Client: The target is arsenate reductase (glutathione/glutaredoxin) from Corynebacterium: MSTIYHNPQCSTSRNALAIMRERGEEPEVIKYLDTPPSKETLAELIDAAGLTVHEAIRTREQQYKDLGLSKDTPDDELLEAMVTHPRLIQRPIVVTDKGVRIPRPMDLINEIL

The starting antibody Fv is: VH: EVQLQQSGPELVRPGASMKISCKASGYTLTIRQANWVKQSHGKNLEWIGLILRNIEFTSYNQKFKGKATLTVDKSSSTAYMELLSLTSEDSAVYYCARNYGDYSTFSQLSYWGQGTTLTVSS VL: QAVVTQESALTTSPGETVTLTCRSSTGAITTSQRVNWVQEKPDHLFTGLIGGTNNRNPGVPARFSGSLIGDKAALTITGAQTEDEAIYFCALRYQTLSVFGGGTKLTVL

Where is the site?

Consultant: It centers on the target's helical stretch from Lys39 to Ala49 and the following loop, flanked by Asp75 to Leu79 and Thr96 to Arg101. Antibody residues are marked heavy or light and numbered sequentially along each chain; unmarked residues are the target's. All structures and binding outcomes here are computed, not measured. Each step is compared with the parent, the best design so far.

Client: What about asparagine in place of heavy Tyr103 and proline in place of light Gln95?

Consultant: That is predicted to bind worse. In CDR-H3, the tyrosine lies against Lys39, Glu40, Asp76 and Leu79 and hydrogen-bonds to Glu40, whereas asparagine only grazes Asp75. In CDR-L3, proline gives up faint contact with Gly50 and Arg101, and light Thr96 leaves Ala48. Either edit could be responsible.

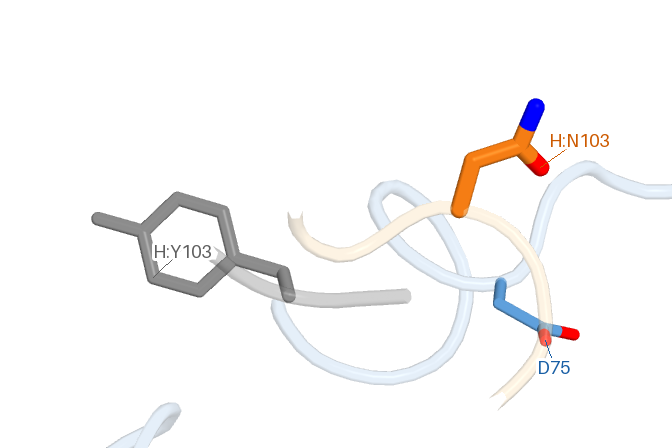
Asparagine in place of heavy Tyr103 near Asp75, with the old binder overlaid on the new pose (old side chain gray, new orange, target blue). Here and below, any dashes link polar atoms that lie close in one sampled model; the discussion ignores those that don't recur across predictions.

Client: Isoleucine in place of heavy Leu52, with tryptophan in place of heavy Ile55?

Consultant: Predicted binding is far worse. In the parent's CDR-H2, heavy Leu52 rests on Glu44 and Ala48, and heavy Ile55 on Glu44 and Leu45. The variant cannot be placed reliably, so crowding by tryptophan is only a guess.

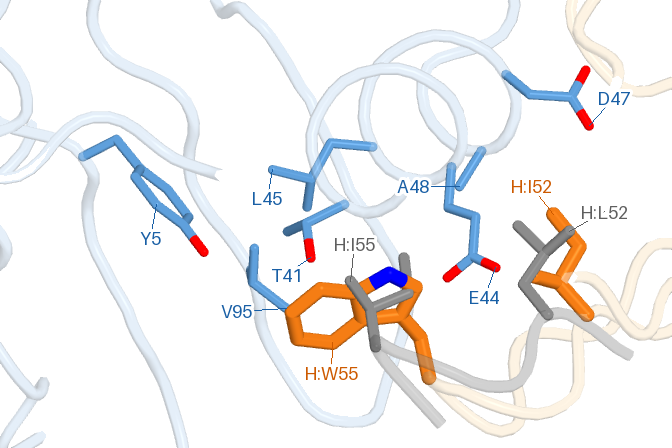
The edits at heavy 52 and 55, near Glu44, Leu45 and Ala48.

Client: Lysine in place of heavy Asn54 and arginine in place of heavy Ile55?

Consultant: This pair is predicted to bind far worse, with no dependable pose. Both original residues touch Glu44 and make backbone hydrogen bonds to it. Positive charge might seem suited to an acidic helix, but long charged side chains may fit poorly beside Leu45.

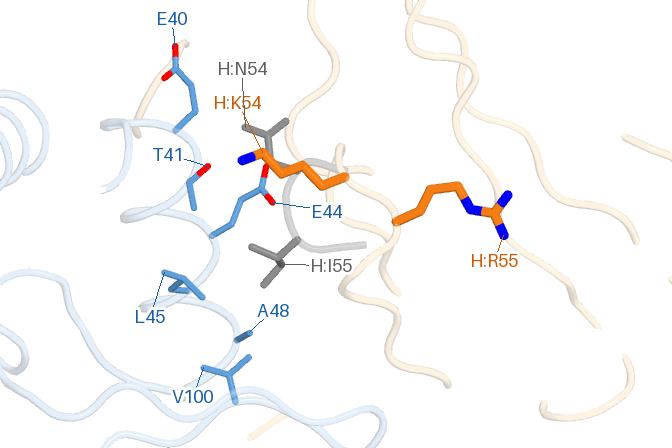
The edits at heavy 54 and 55, overlaid on the parent's pose near Glu44 and Leu45.

Client: Asparagine in place of heavy Arg53, plus lysine in place of light Arg93?

Consultant: The prediction is worse binding. Heavy 53 only brushes Glu44 either way. In CDR-L3, lysine keeps the salt bridge to Asp47 but loses the hydrogen bond to its backbone, which arginine's broader head may reach more easily.

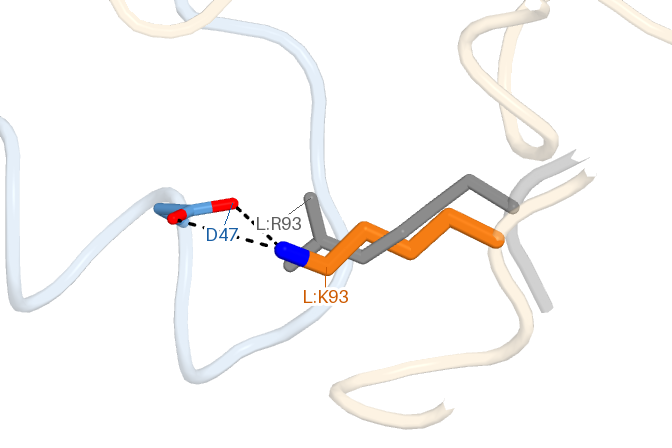
Lysine in place of light Arg93, beside Asp47.

Client: Alanine in place of heavy Ile55 and phenylalanine in place of light Arg93?

Consultant: Binding is expected to be far worse, and no trustworthy pose emerges. Alanine offers little to cover Leu45, and phenylalanine cannot form a salt bridge with Asp47. Both losses may matter.

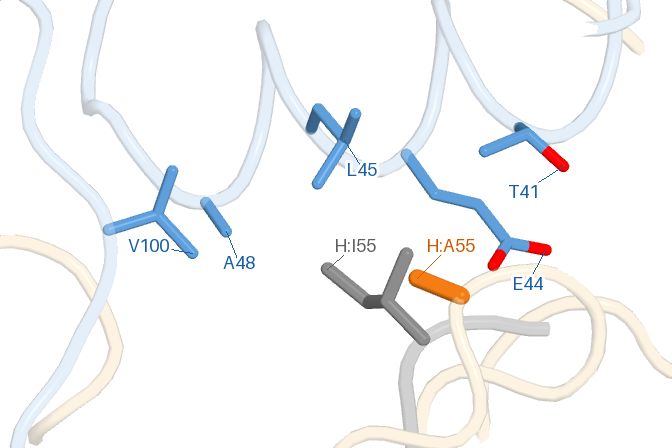
Alanine in place of heavy Ile55, near Glu44 and Leu45.

Client: Lysine in place of heavy Leu52, with isoleucine in place of light Arg34?

Consultant: The model has it binding worse. Lysine keeps the contacts with Glu44 and Ala48 and adds a salt bridge to Asp47. In CDR-L1, however, isoleucine forfeits the arginine's own bridge to Asp47 and its hydrogen bond to the Leu51 backbone. The new ion pair apparently does not compensate.

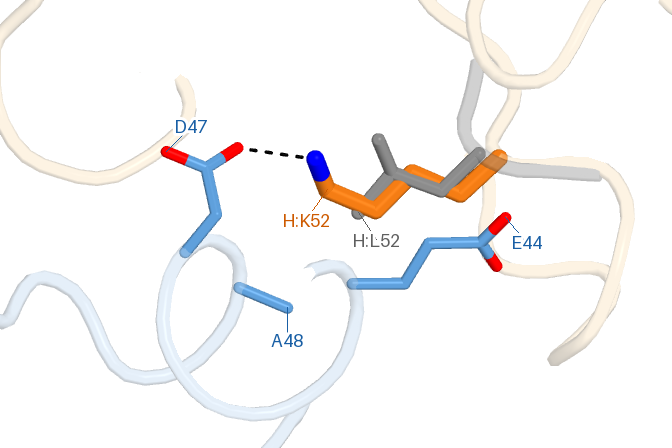
Lysine in place of heavy Leu52, with Glu44, Asp47 and Ala48.

Client: Isoleucine in place of heavy Leu52, now with glycine in place of heavy Ser104?

Consultant: It is predicted to bind far worse. Isoleucine keeps Glu44 but loses Ala48, while heavy 104 still only skims Asp75. Such modest changes hardly explain the drop, though glycine could loosen CDR-H3.

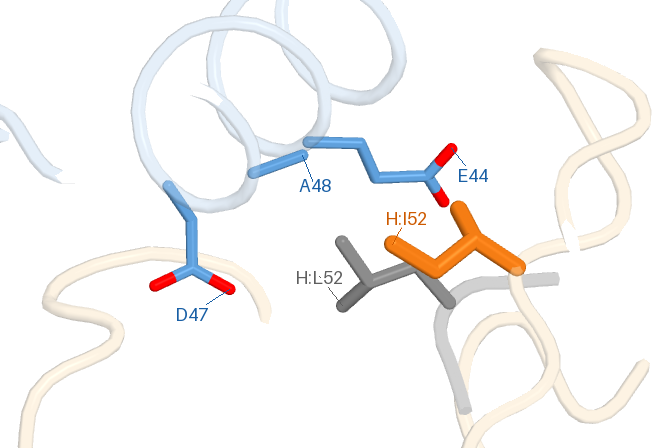
Isoleucine in place of heavy Leu52, near Glu44, Asp47 and Ala48.

Client: Leucine in place of heavy Phe57 and aspartate in place of heavy Tyr103?

Consultant: Predicted binding is about the same. In CDR-H2, leucine keeps Gly99 but loses Ala48, and aspartate holds none of the tyrosine's contacts. New hydrogen bonds, from heavy Asn54 to Glu44 and light Gln95 to the Gly50 backbone, may compensate. The tyrosine seems less essential than its contacts suggest.

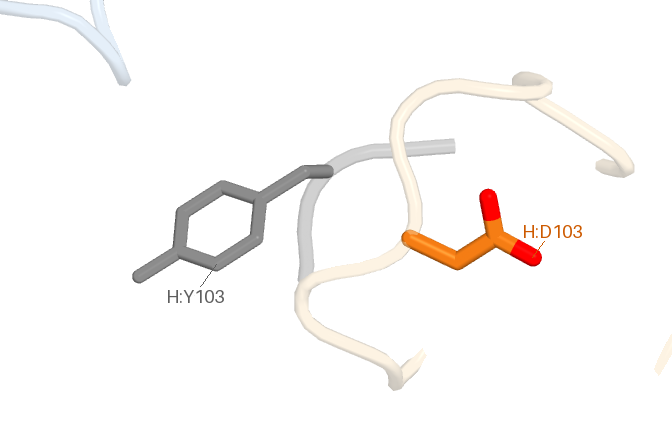
Aspartate in place of heavy Tyr103, with the old binder overlaid on the new pose and no target residue close enough to draw.

Client: Isoleucine in place of heavy Asn54, with glutamine in place of heavy Phe106?

Consultant: This is predicted to bind better, and it replaces the starting design as parent. Isoleucine retains the backbone hydrogen bond and packing at Glu44 and also reaches Glu40, plausibly covering the glutamates' nonpolar stems. In CDR-H3, phenylalanine's packing on Asp75 gives way to faint contact with Thr52 and Asp75. Neither edit can take the credit alone.

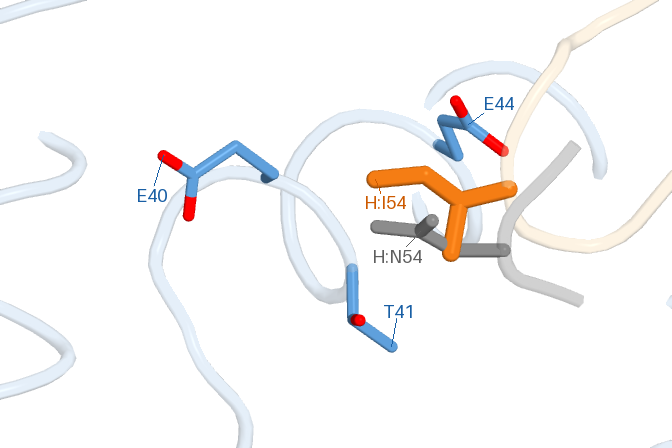
Isoleucine in place of heavy Asn54, near Glu40, Thr41 and Glu44.

Client: Valine in place of heavy Ile54 and phenylalanine in place of heavy Ile55?

Consultant: Modelled binding gets worse. Both keep their contacts and phenylalanine adds Thr41, but heavy Tyr103 loses Asp76. The ring may shift the fit, although the contacts give no clear cause.

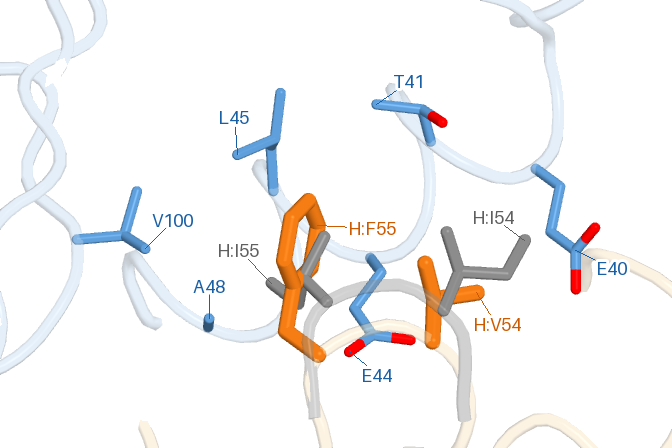
The edits at heavy 54 and 55, near Glu40, Thr41, Glu44 and Leu45.

Client: Arginine in place of heavy Ile55, plus asparagine in place of heavy Tyr103?

Consultant: Together they are predicted to bind far worse. Arginine leaves Glu44 and Leu45 for Met1, Thr3, Val95 and a salt bridge with Asp97. Asparagine contacts Asp76 and Leu79 but not Lys39 or Glu40. Heavy Leu52 also loses Glu44, and heavy Ile54 loses Glu40, suggesting that the new polar bonds come with a displaced CDR-H2.

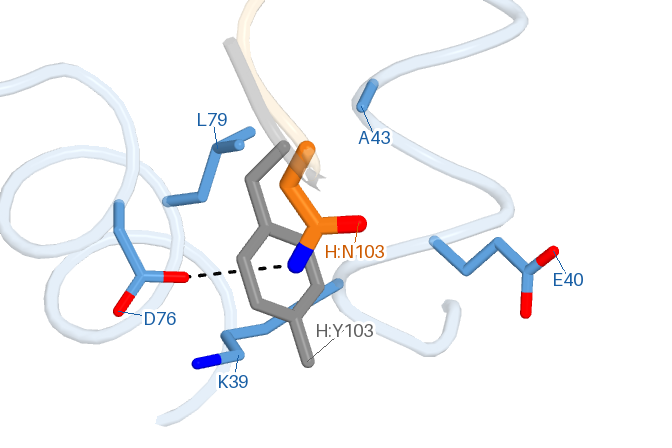
Asparagine in place of heavy Tyr103, with Lys39, Glu40, Asp76 and Leu79.

Client: Threonine in place of heavy Ile54 and leucine in place of heavy Ile55?

Consultant: The binding prediction is essentially unchanged, so the parent stays. Threonine, branched like isoleucine, still rests on Glu40 and adds hydrogen bonds to Glu40 and Glu44. Leucine preserves isoleucine's contacts with Glu44 and Leu45, as its similar size would suggest.

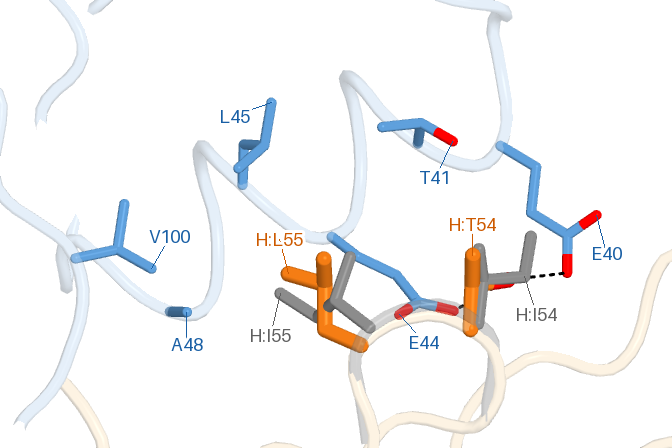
The edits at heavy 54 and 55, beside Glu40, Glu44 and Leu45.

Client: Isoleucine in place of heavy Thr105, with tyrosine in place of light Gln95?

Consultant: The pair is predicted to bind better, and both edits carry forward. In CDR-H3, isoleucine stays on Asp47 and trades threonine's hydrogen bonds with Asp75 for nonpolar contact with Ile46 and Val53. Where glutamine only grazed Gly50, tyrosine lies across Ala49, Gly50 and Arg101. The added packing probably outweighs the losses, which include heavy Leu52 and heavy Phe57 leaving Ala48.

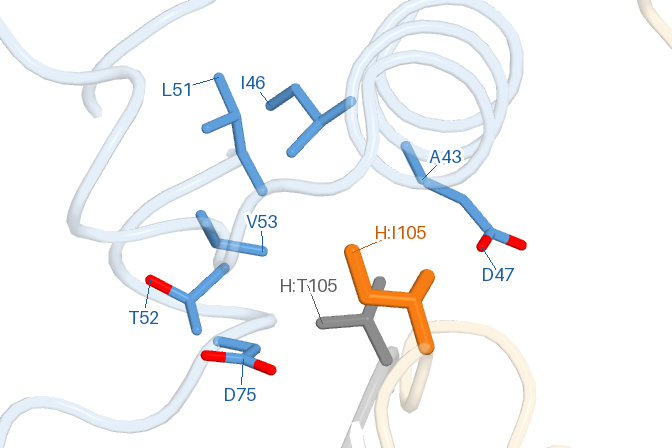
Isoleucine in place of heavy Thr105, near Ile46, Asp47, Val53 and Asp75.

Client: Tyrosine in place of heavy Leu52 and phenylalanine in place of heavy Arg53?

Consultant: Predicted binding is better, making this the parent. Leucine touched only Glu44, while tyrosine spans Glu44, Asp47 and Ala48 and hydrogen-bonds to Asp47 and the Ala48 backbone. Heavy 53 remains marginal, and heavy Ile105 loses Ile46. The contacts point to tyrosine, though its effect is not isolated.

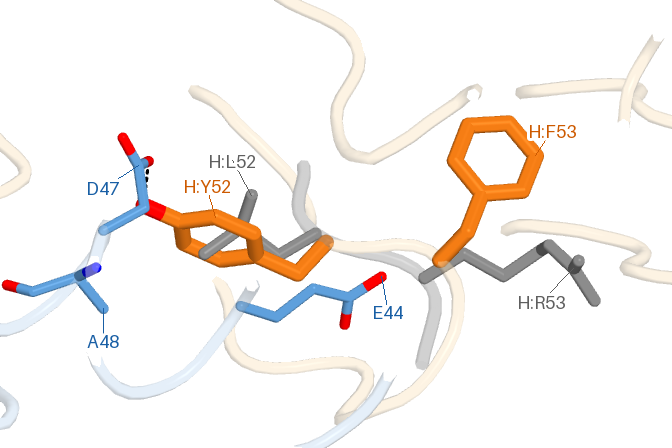
The edits at heavy 52 and 53, with Glu44, Asp47 and Ala48.

Client: Serine in place of heavy Gln33 and threonine in place of heavy Ser104?

Consultant: Predicted binding stays about level, and neither edit is kept. In CDR-H1, the shorter serine loses glutamine's hydrogen bond to Asp47, but heavy Gln108 forms one, perhaps compensating. Threonine drops a faint contact with Asp75, and heavy Tyr103 loses its hydrogen bond to Glu40.

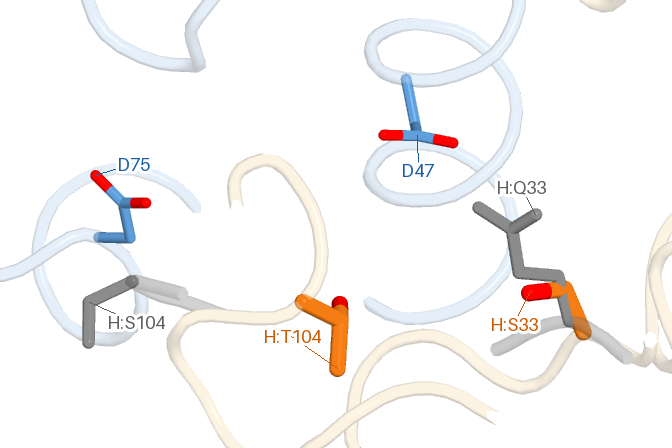
The edits at heavy 33 and 104, with Asp47 and Asp75.

Client: Tyrosine in place of heavy Ile55, with glutamine in place of heavy Phe57?

Consultant: That is predicted to bind far worse. Tyrosine keeps Glu44 and Leu45 but exchanges Thr41 for Val95 and Val100. Glutamine swaps phenylalanine's packing on Lys98 and Gly99 for a hydrogen bond to the Asp97 backbone. Excess bulk at heavy 55 or lost packing at heavy 57 could explain it.

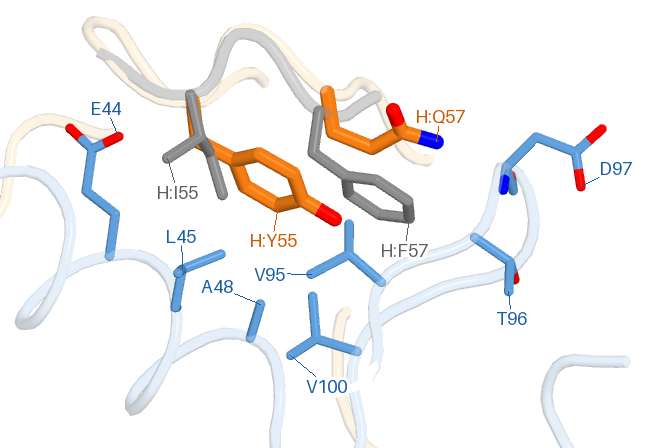
The edits at heavy 55 and 57, near Glu44, Leu45, Val95, Asp97 and Val100.

Client: Which design is best overall?

Consultant: The one with heavy Tyr52, Phe53, Ile54, Ile105 and Gln106, plus light Tyr95. It has a confidently modelled interface and is predicted to bind far better than the start: VH: EVQLQQSGPELVRPGASMKISCKASGYTLTIRQANWVKQSHGKNLEWIGLIYFIIEFTSYNQKFKGKATLTVDKSSSTAYMELLSLTSEDSAVYYCARNYGDYSIQSQLSYWGQGTTLTVSS VL: QAVVTQESALTTSPGETVTLTCRSSTGAITTSQRVNWVQEKPDHLFTGLIGGTNNRNPGVPARFSGSLIGDKAALTITGAQTEDEAIYFCALRYYTLSVFGGGTKLTVL

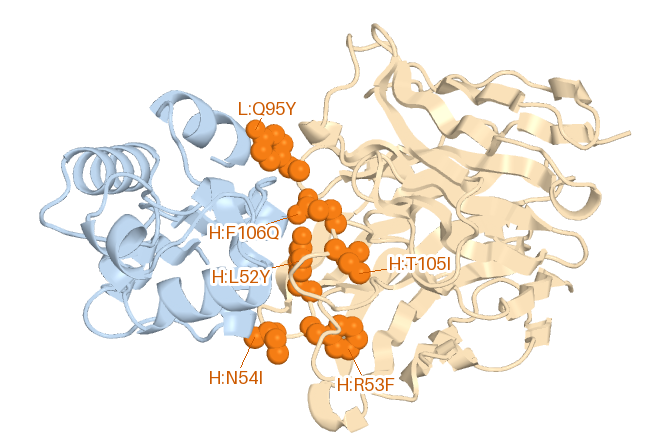
The final complex, with the target pale blue, the binder pale orange and the changed side chains as orange spheres.

Client: What does this target want from a binder?

Consultant: The predictions favor close packing along the helix around Glu44 and polar partners for Asp47, though paired edits make each preference an inference. Asp47 suits arginines at light 34 and 93, joined by tyrosine at heavy 52. Heavy 54 suits a branched residue such as isoleucine or threonine, and heavy 55 a medium-sized aliphatic one, isoleucine or leucine, against Leu45. At the edges, they favor tyrosine at light 95, isoleucine at heavy 105 and a nonpolar residue at heavy 57. They argue against replacing either arginine, against isoleucine at heavy 52, and against tiny, aromatic or positively charged side chains at heavy 55.